A nanobody against a DUF1904 domain-containing protein

The starting design was a nanobody of 112 residues that sat with all three CDRs against the loops and a short helical stretch of a DUF1904 domain-containing protein from Pseudobdellovibrionaceae. The structures and binding effects described here were predicted by computation, and none was measured. Residues are numbered sequentially along each chain, without an antibody numbering scheme.

Target sequence: MPHIRIRSLSDSAVQDLSASLPTELAKILNTPEDNFTIEKIATTFYRHGKSLPDGEGDPMIEFLWFDRGSEIRDAAAKKVTDLVRQHTTSEYIAVVFANLPPDHYYENGVKF

Starting nanobody: EVQLVESGGGLVQAGGSLRLSCVASGIKFSPFMLAWYRQPPGNERDWVATIFRKKLYYADSVKGRFTVSRDNAKNTLYLQMNSLEPEDTATYYCWDYVYNIWGQGTLVTVSS

In CDR1, Phe32 lay against the target's C-terminal Val110, Lys111 and Phe112. In CDR2, Phe52 and Tyr57 covered target Pro32, Tyr57 also hydrogen-bonded to Asp34, and Arg53 and Lys55 formed salt bridges with Glu107 and Asp34, respectively. In CDR3, Tyr97 and Val98 rested on target Phe66 and made backbone hydrogen bonds to Arg68. Each trial was built on the template, meaning the best design up to that point, and compared with it. Edited residues always belong to the nanobody and their partners to the target.

For the Phe32→Leu variant, predicted affinity stayed about level. Phenylalanine had touched Val110, Lys111 and Phe112, whereas the smaller leucine reached only Phe112. The extra contacts of the ring apparently counted for little in this setting. The template was unchanged.

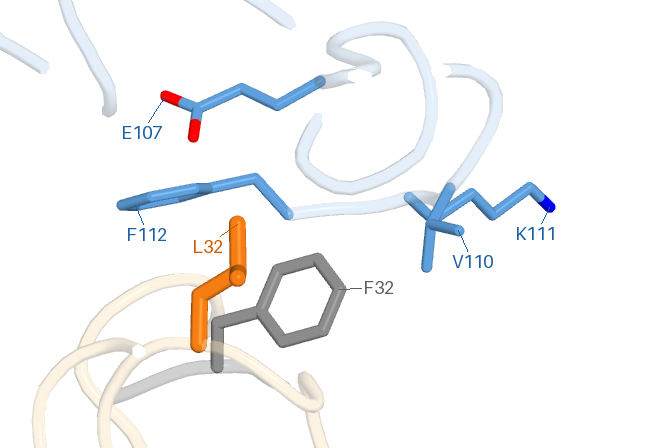
Phe32→Leu near target Glu107, Val110, Lys111 and Phe112, with the old side chain gray, the new one orange and target residues blue. These views use one predicted model apiece and draw its polar contacts as dashes; only those that persist from model to model count as bonds in the text.

The short version for Arg53→Gly was a prediction of much weaker binding. Glycine has no side chain to replace the salt bridge with Glu107, and the variant could not be placed reliably on the target. The charge pair may have been an anchor, although glycine could also have loosened CDR2. Arginine was retained.

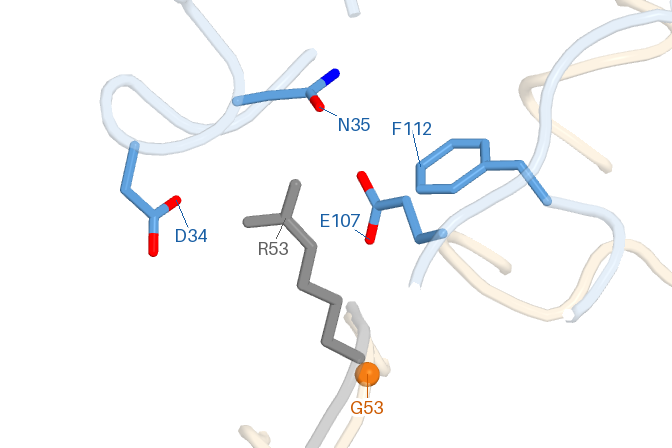
Arg53→Gly, laid onto the template's pose, near target Asp34, Asn35, Glu107 and Phe112.

There was reason to expect that Tyr97→Val would weaken binding. This CDR3 tyrosine had lain against Thr31, Phe66 and Arg68 while hydrogen-bonding to Asn35 and the Met1 backbone. Valine offers neither that reach nor a hydroxyl, which may explain why no dependable binding pose emerged. The edit was dropped.

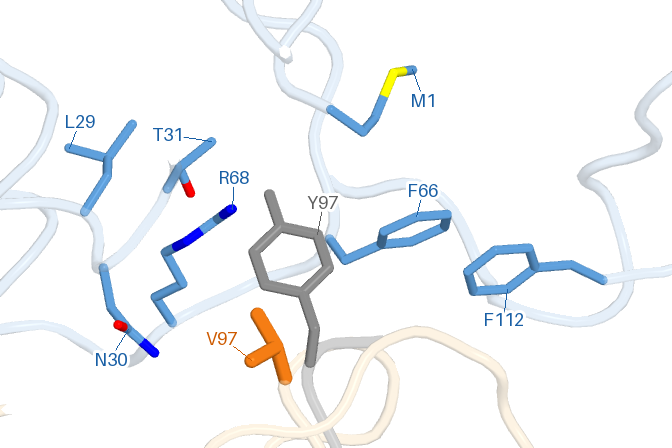
Tyr97→Val among target Met1, Thr31, Phe66, Arg68 and their neighbors.

With Pro31→Gln/Phe32→Tyr, predicted affinity rose. Pro31 had only grazed Phe112, but glutamine settled against it. Tyr32 left Val110 and Lys111, contacted Met1, Asn35, Phe66, Tyr105 and Phe112, and hydrogen-bonded to Asn35 and the Met1 backbone. In CDR3, Tyr97 lost touch with Phe66 and Val98 with Phe112. An aromatic ring with a polar tip plausibly suited this mixed surface, though the two edits could not be credited separately. Both entered the template.

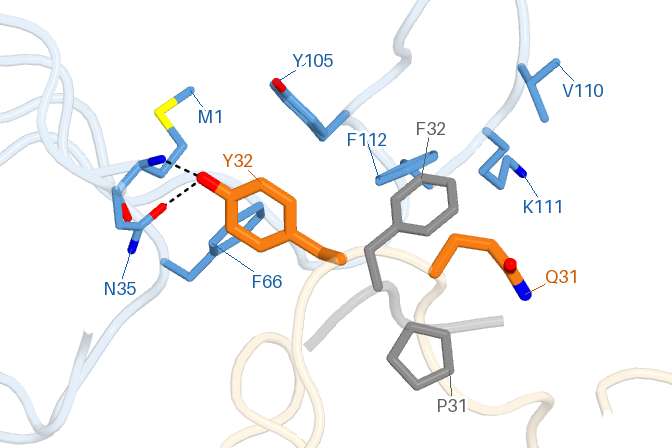
Pro31→Gln/Phe32→Tyr near target Met1, Asn35, Phe66, Tyr105 and the Val110–Phe112 segment.

For Leu34→Gly/Phe52→Leu/Tyr99→Arg, the verdict was likely better binding. Position 34 had no stable partner before or after. Leu52 kept the contacts with Pro32, Asp34 and Asn35 and added Phe112, while Arg99 stayed on Pro102 and gained a salt bridge with Asp103.

CDR1 also rearranged. Gln31 shifted its packing to Val110 and formed a backbone-to-backbone hydrogen bond with Phe112, whose backbone also bonded to nanobody Ser30. Tyr32 left Met1, and in the resulting model it lay on Glu107, Val110 and Phe112, hydrogen-bonded to the Glu107 backbone. This closer hold on the target's tail may have contributed, but no single edit could be named as its cause. All three were carried forward.

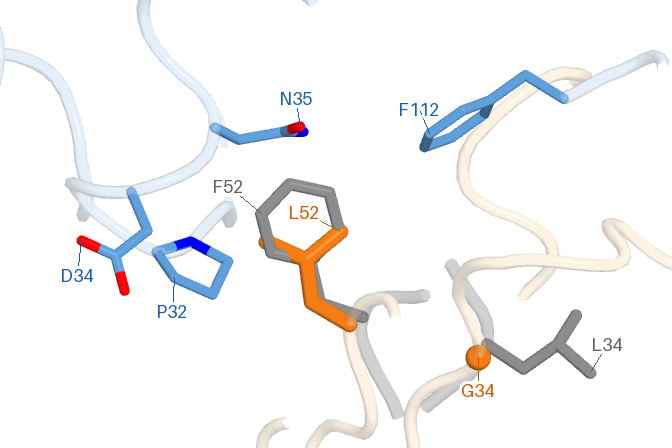
Phe52→Leu and Leu34→Gly, shown with target Pro32, Asp34, Asn35 and Phe112.

Met33→Trp/Leu52→Tyr was expected to make binding weaker. In CDR1, tryptophan kept methionine's contacts with Thr31 and Phe112 and added Pro32. Tyr52 gave up Pro32 and hydrogen-bonded to Asn35. Meanwhile Gln31 lost its backbone bond to Phe112, and Arg53 lost a hydrogen bond to Asn35. Two larger rings may have crowded the site and displaced their neighbors. Neither was kept.

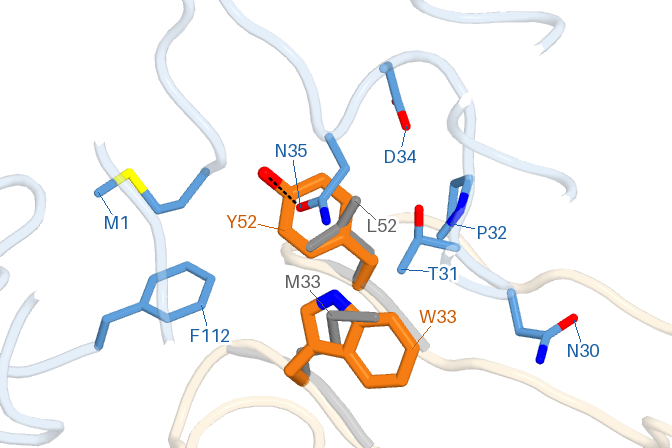
Met33→Trp/Leu52→Tyr near target Thr31, Pro32, Asp34, Asn35 and Phe112.

For the Ser30→Arg/Gln31→Asp/Asn100→Val variant, computed affinity fell sharply. The edits replaced both CDR1 residues bonded to the Phe112 backbone, along with the CDR3 asparagine resting on Arg68. No credible pose remained, so the cause could not be assigned, although aspartate might be unwelcome near the carboxylate that ends the target chain. The template stood.

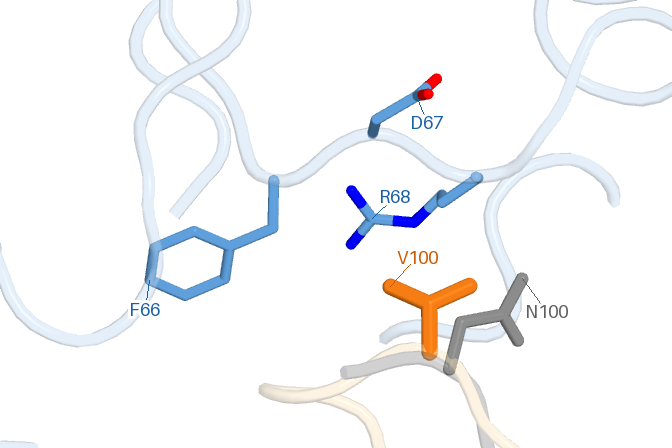
Asn100→Val beside target Phe66, Asp67 and Arg68.

In short, Tyr32→Phe/Arg53→Asp/Lys55→Arg was predicted to bind far worse. It removed the hydroxyl of Tyr32, reversed the charge facing Glu107 and changed the shape of the basic group paired with Asp34. Repulsion between Asp53 and Glu107 was a plausible contributor, but without a trustworthy pose the three effects could not be untangled. All were discarded.

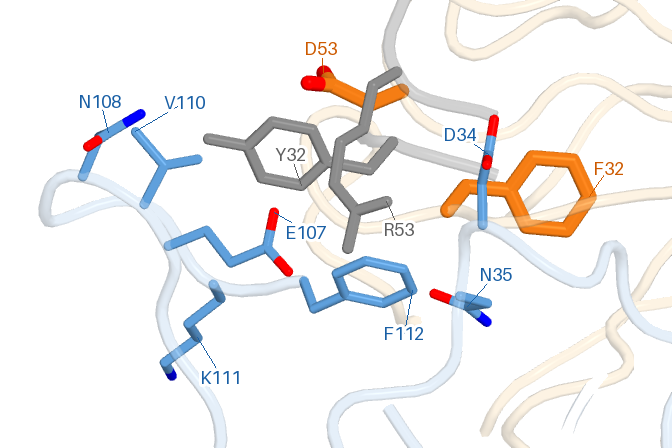
Tyr32→Phe and Arg53→Asp, laid onto the template's pose, near target Asp34, Asn35, Glu107 and Phe112.

There was reason to expect that Tyr57→Asn would weaken binding greatly. Tyrosine had covered Pro32 and hydrogen-bonded to Asp34, whereas asparagine only brushed the proline and lost the bond. Other contacts went too, including the backbone bond from Val98 to Arg68. Aromatic rings pack well against proline, and a short amide probably could not provide both that surface and the reach to Asp34. Tyrosine stayed.

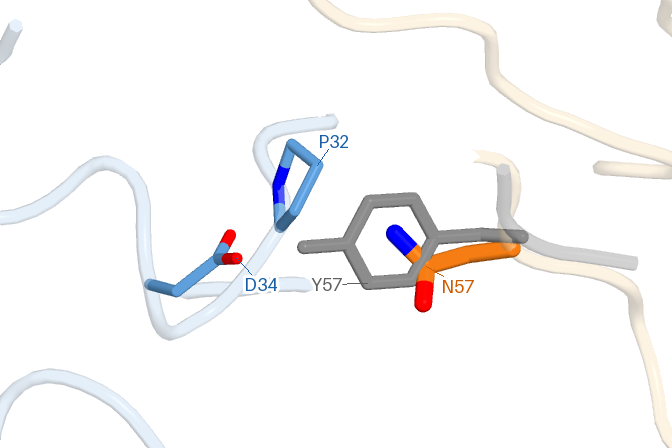
Tyr57→Asn beside target Pro32 and Asp34.

For the Phe29→Leu variant, predicted affinity rose. Neither side chain made lasting contact with the target, so the interface did not explain the result. An indirect effect on the shape of CDR1 was possible. Leu29 joined the template.

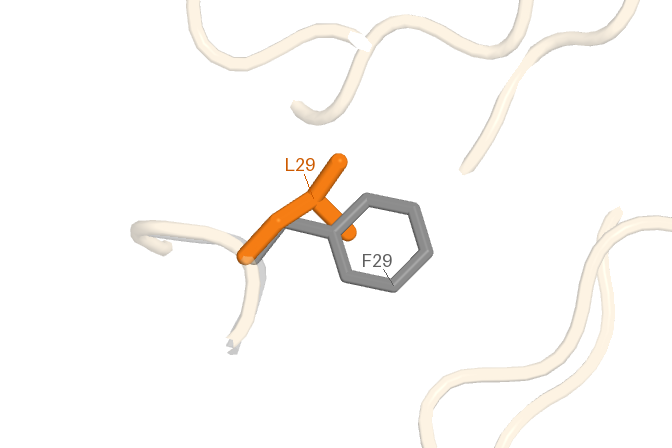
Phe29→Leu, with no target residue close enough to be drawn.

The short version for Tyr32→Leu/Arg99→Phe was likely much worse binding. Leu32 kept only Phe112, losing Val110 and both the packing and the hydrogen bond at Glu107. Ser30 and Gln31 also let go of the Phe112 backbone. Phe99 rested on Pro102 just as arginine had, the Asp103 salt bridge being already absent from this template. The losses thus pointed toward position 32, where leucine had been tolerated before CDR1 rearranged, although this pair did not isolate it. Both edits were dropped.

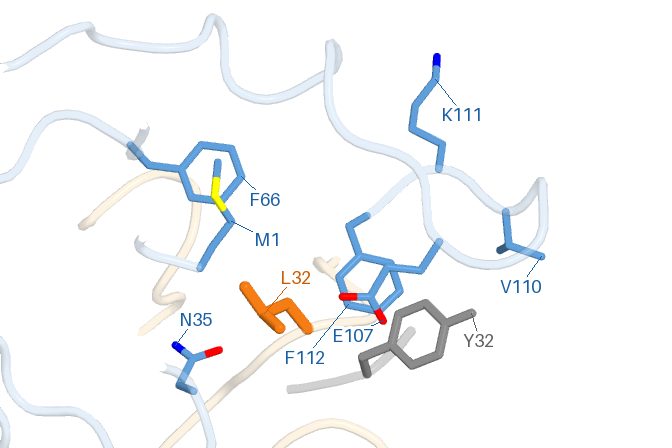
Tyr32→Leu near target Glu107, Val110, Lys111 and Phe112.

Arg53→Ile/Lys55→Glu/Asn100→Tyr was expected to make binding far weaker. Both CDR2 salt bridges lost their basic partner, an acid replaced the lysine facing Asp34, and a bulky ring replaced the asparagine beside Arg68. The variant found no convincing pose. A charge mismatch was a reasonable inference, though Tyr100 may have shared the responsibility. The template was unchanged.

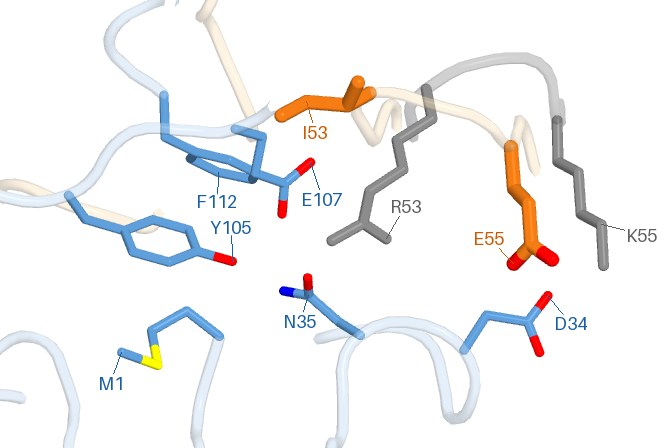
Arg53→Ile and Lys55→Glu, laid onto the template's pose, near target Asp34, Asn35 and Glu107.

With Leu52→His, modelled affinity fell. Histidine preserved the packing on Pro32, Asp34 and Asn35 and added hydrogen bonds to the last two. However, Met33 moved from Thr31 to Pro32 and Asn35, and Val98 lost its backbone bond to Arg68. The new bonds may not have repaid the cost of taking a polar ring out of water and shifting its neighbors. Leucine was retained.

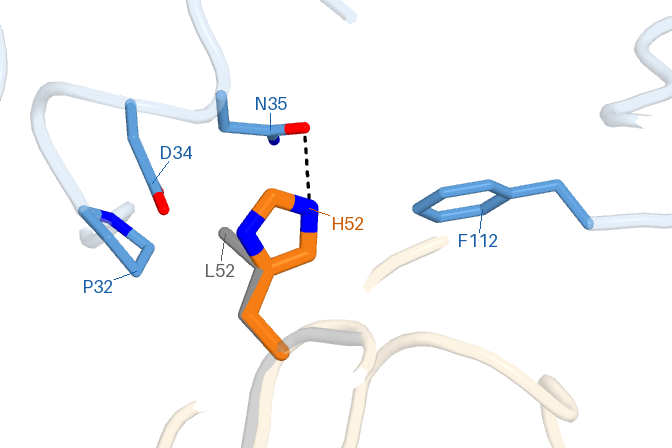
Leu52→His near target Pro32, Asp34, Asn35 and Phe112.

For Tyr32→Phe on its own, the prediction was much worse binding. Only a hydroxyl was removed, yet the ring lost its steady contacts with Glu107, Val110 and Phe112, along with the hydrogen bond to the Glu107 backbone. Ser30 and Gln31 lost their bonds to Phe112, and a new one from Arg99 evidently did not compensate. Phenylalanine had packed on the tail in the starting design, so the hydroxyl seemed to be needed specifically for the rearranged CDR1. Tyrosine stayed.

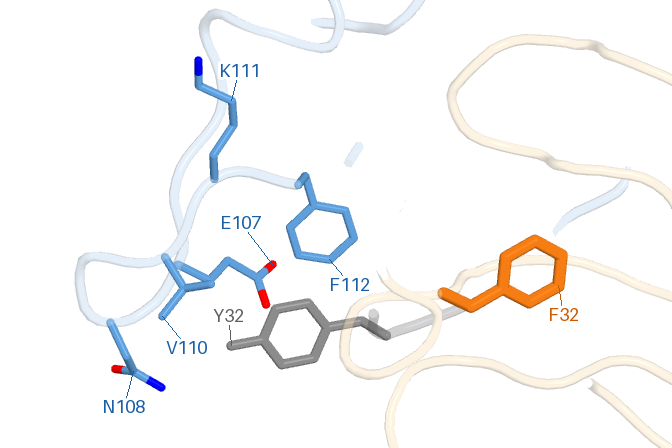
Tyr32→Phe near target Glu107, Asn108, Val110, Lys111 and Phe112.

There was reason to expect that Arg99→Tyr would leave binding neither stronger nor weaker. The edit restored the original CDR3 residue, and both side chains lay on Pro102. A positive charge therefore seemed unnecessary here, at least in this template, which kept its arginine.

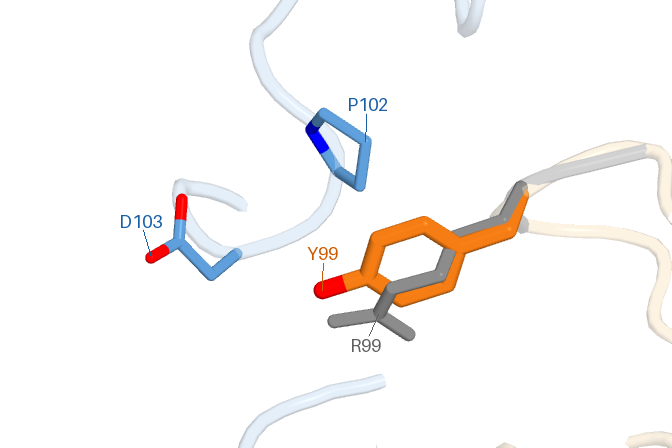
Arg99→Tyr beside target Pro102 and Asp103.

For the Ser30→Thr/Val98→Tyr/Arg99→His variant, predicted affinity fell steeply. Thr30 lost serine's hydrogen bond and scarcely reached Phe112. Tyr98 kept valine's contacts with Phe66, Pro102 and Phe112, but exchanged the bond to Arg68 for bonds to the backbones of Pro102 and Phe112. His99 remained on Pro102. Gln31 lost its backbone bond and Tyr32 came away from Glu107, suggesting that added bulk at position 30, 98 or both had unsettled CDR1. None of the edits was kept.

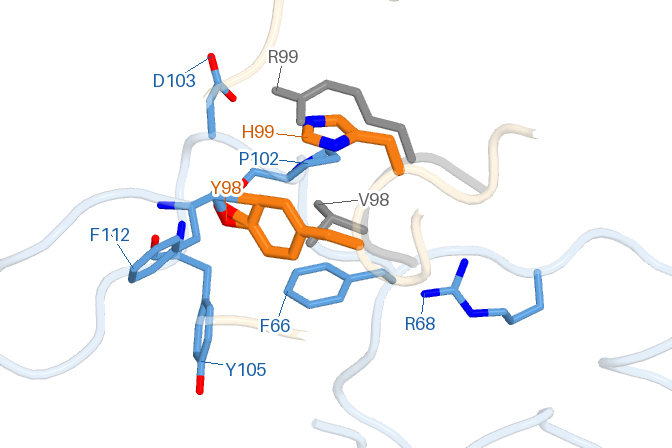
Val98→Tyr and Arg99→His near target Phe66, Arg68, Pro102, Asp103, Tyr105 and Phe112.

The short version for Tyr97→Thr was likely worse binding. Threonine made a hydrogen bond to Arg68 but lost the bond to Met1 and the packing on Thr31, Phe66 and Arg68. Neighboring Val98 also lost its backbone bond. As with valine, a short branched side chain seemed unable to fill the space, even with a hydroxyl. Tyrosine was retained.

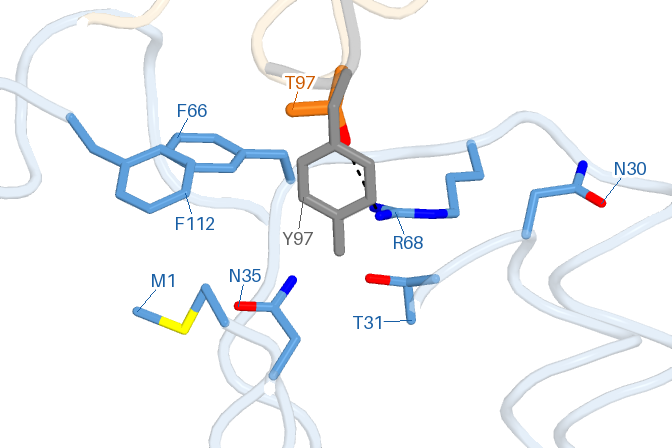
Tyr97→Thr among target Met1, Thr31, Phe66, Arg68 and their neighbors.

The best design overall carried Phe29→Leu/Pro31→Gln/Phe32→Tyr/Leu34→Gly/Phe52→Leu/Tyr99→Arg. It was predicted to bind far better than the starting nanobody, with moderate confidence in the modelled interface.

Final nanobody: EVQLVESGGGLVQAGGSLRLSCVASGIKLSQYMGAWYRQPPGNERDWVATILRKKLYYADSVKGRFTVSRDNAKNTLYLQMNSLEPEDTATYYCWDYVRNIWGQGTLVTVSS

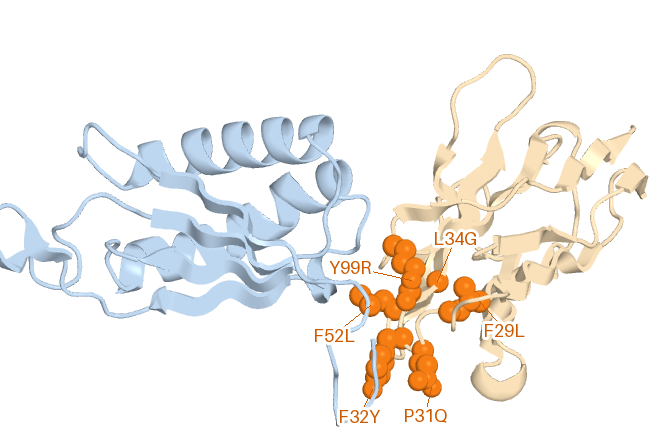
The final complex, with the target pale blue, the nanobody pale orange and side chains that differ from the start as orange spheres.

The predictions favored a binder that held three parts of this target. At the C-terminal tail, nanobody Ser30 and Gln31 bonded to the Phe112 backbone, and position 32 needed tyrosine to reach the Glu107 backbone. Around target Pro32 and the acidic Asp34 and Glu107, the preferred arrangement was a nonpolar leucine at 52, tyrosine at 57 and basic side chains at 53 and 55, the evidence for charge being more direct at 53. Around target Phe66 and Arg68, it was a full tyrosine ring at 97 beside a compact Val98. Position 99 accepted arginine or tyrosine, and leucine was favored at 29 despite lying outside the interface.

The predictions argued against shortening Tyr57 or Tyr97, removing the hydroxyl of Tyr32, or giving up Arg53. Less certainly, since these edits came in combinations, they argued against acids facing Asp34 and Glu107 and extra bulk at 30, 33 or 98. New hydrogen bonds from a polar ring at 52, or from tyrosine at 98, brought no predicted gain when existing backbone bonds were lost along the way.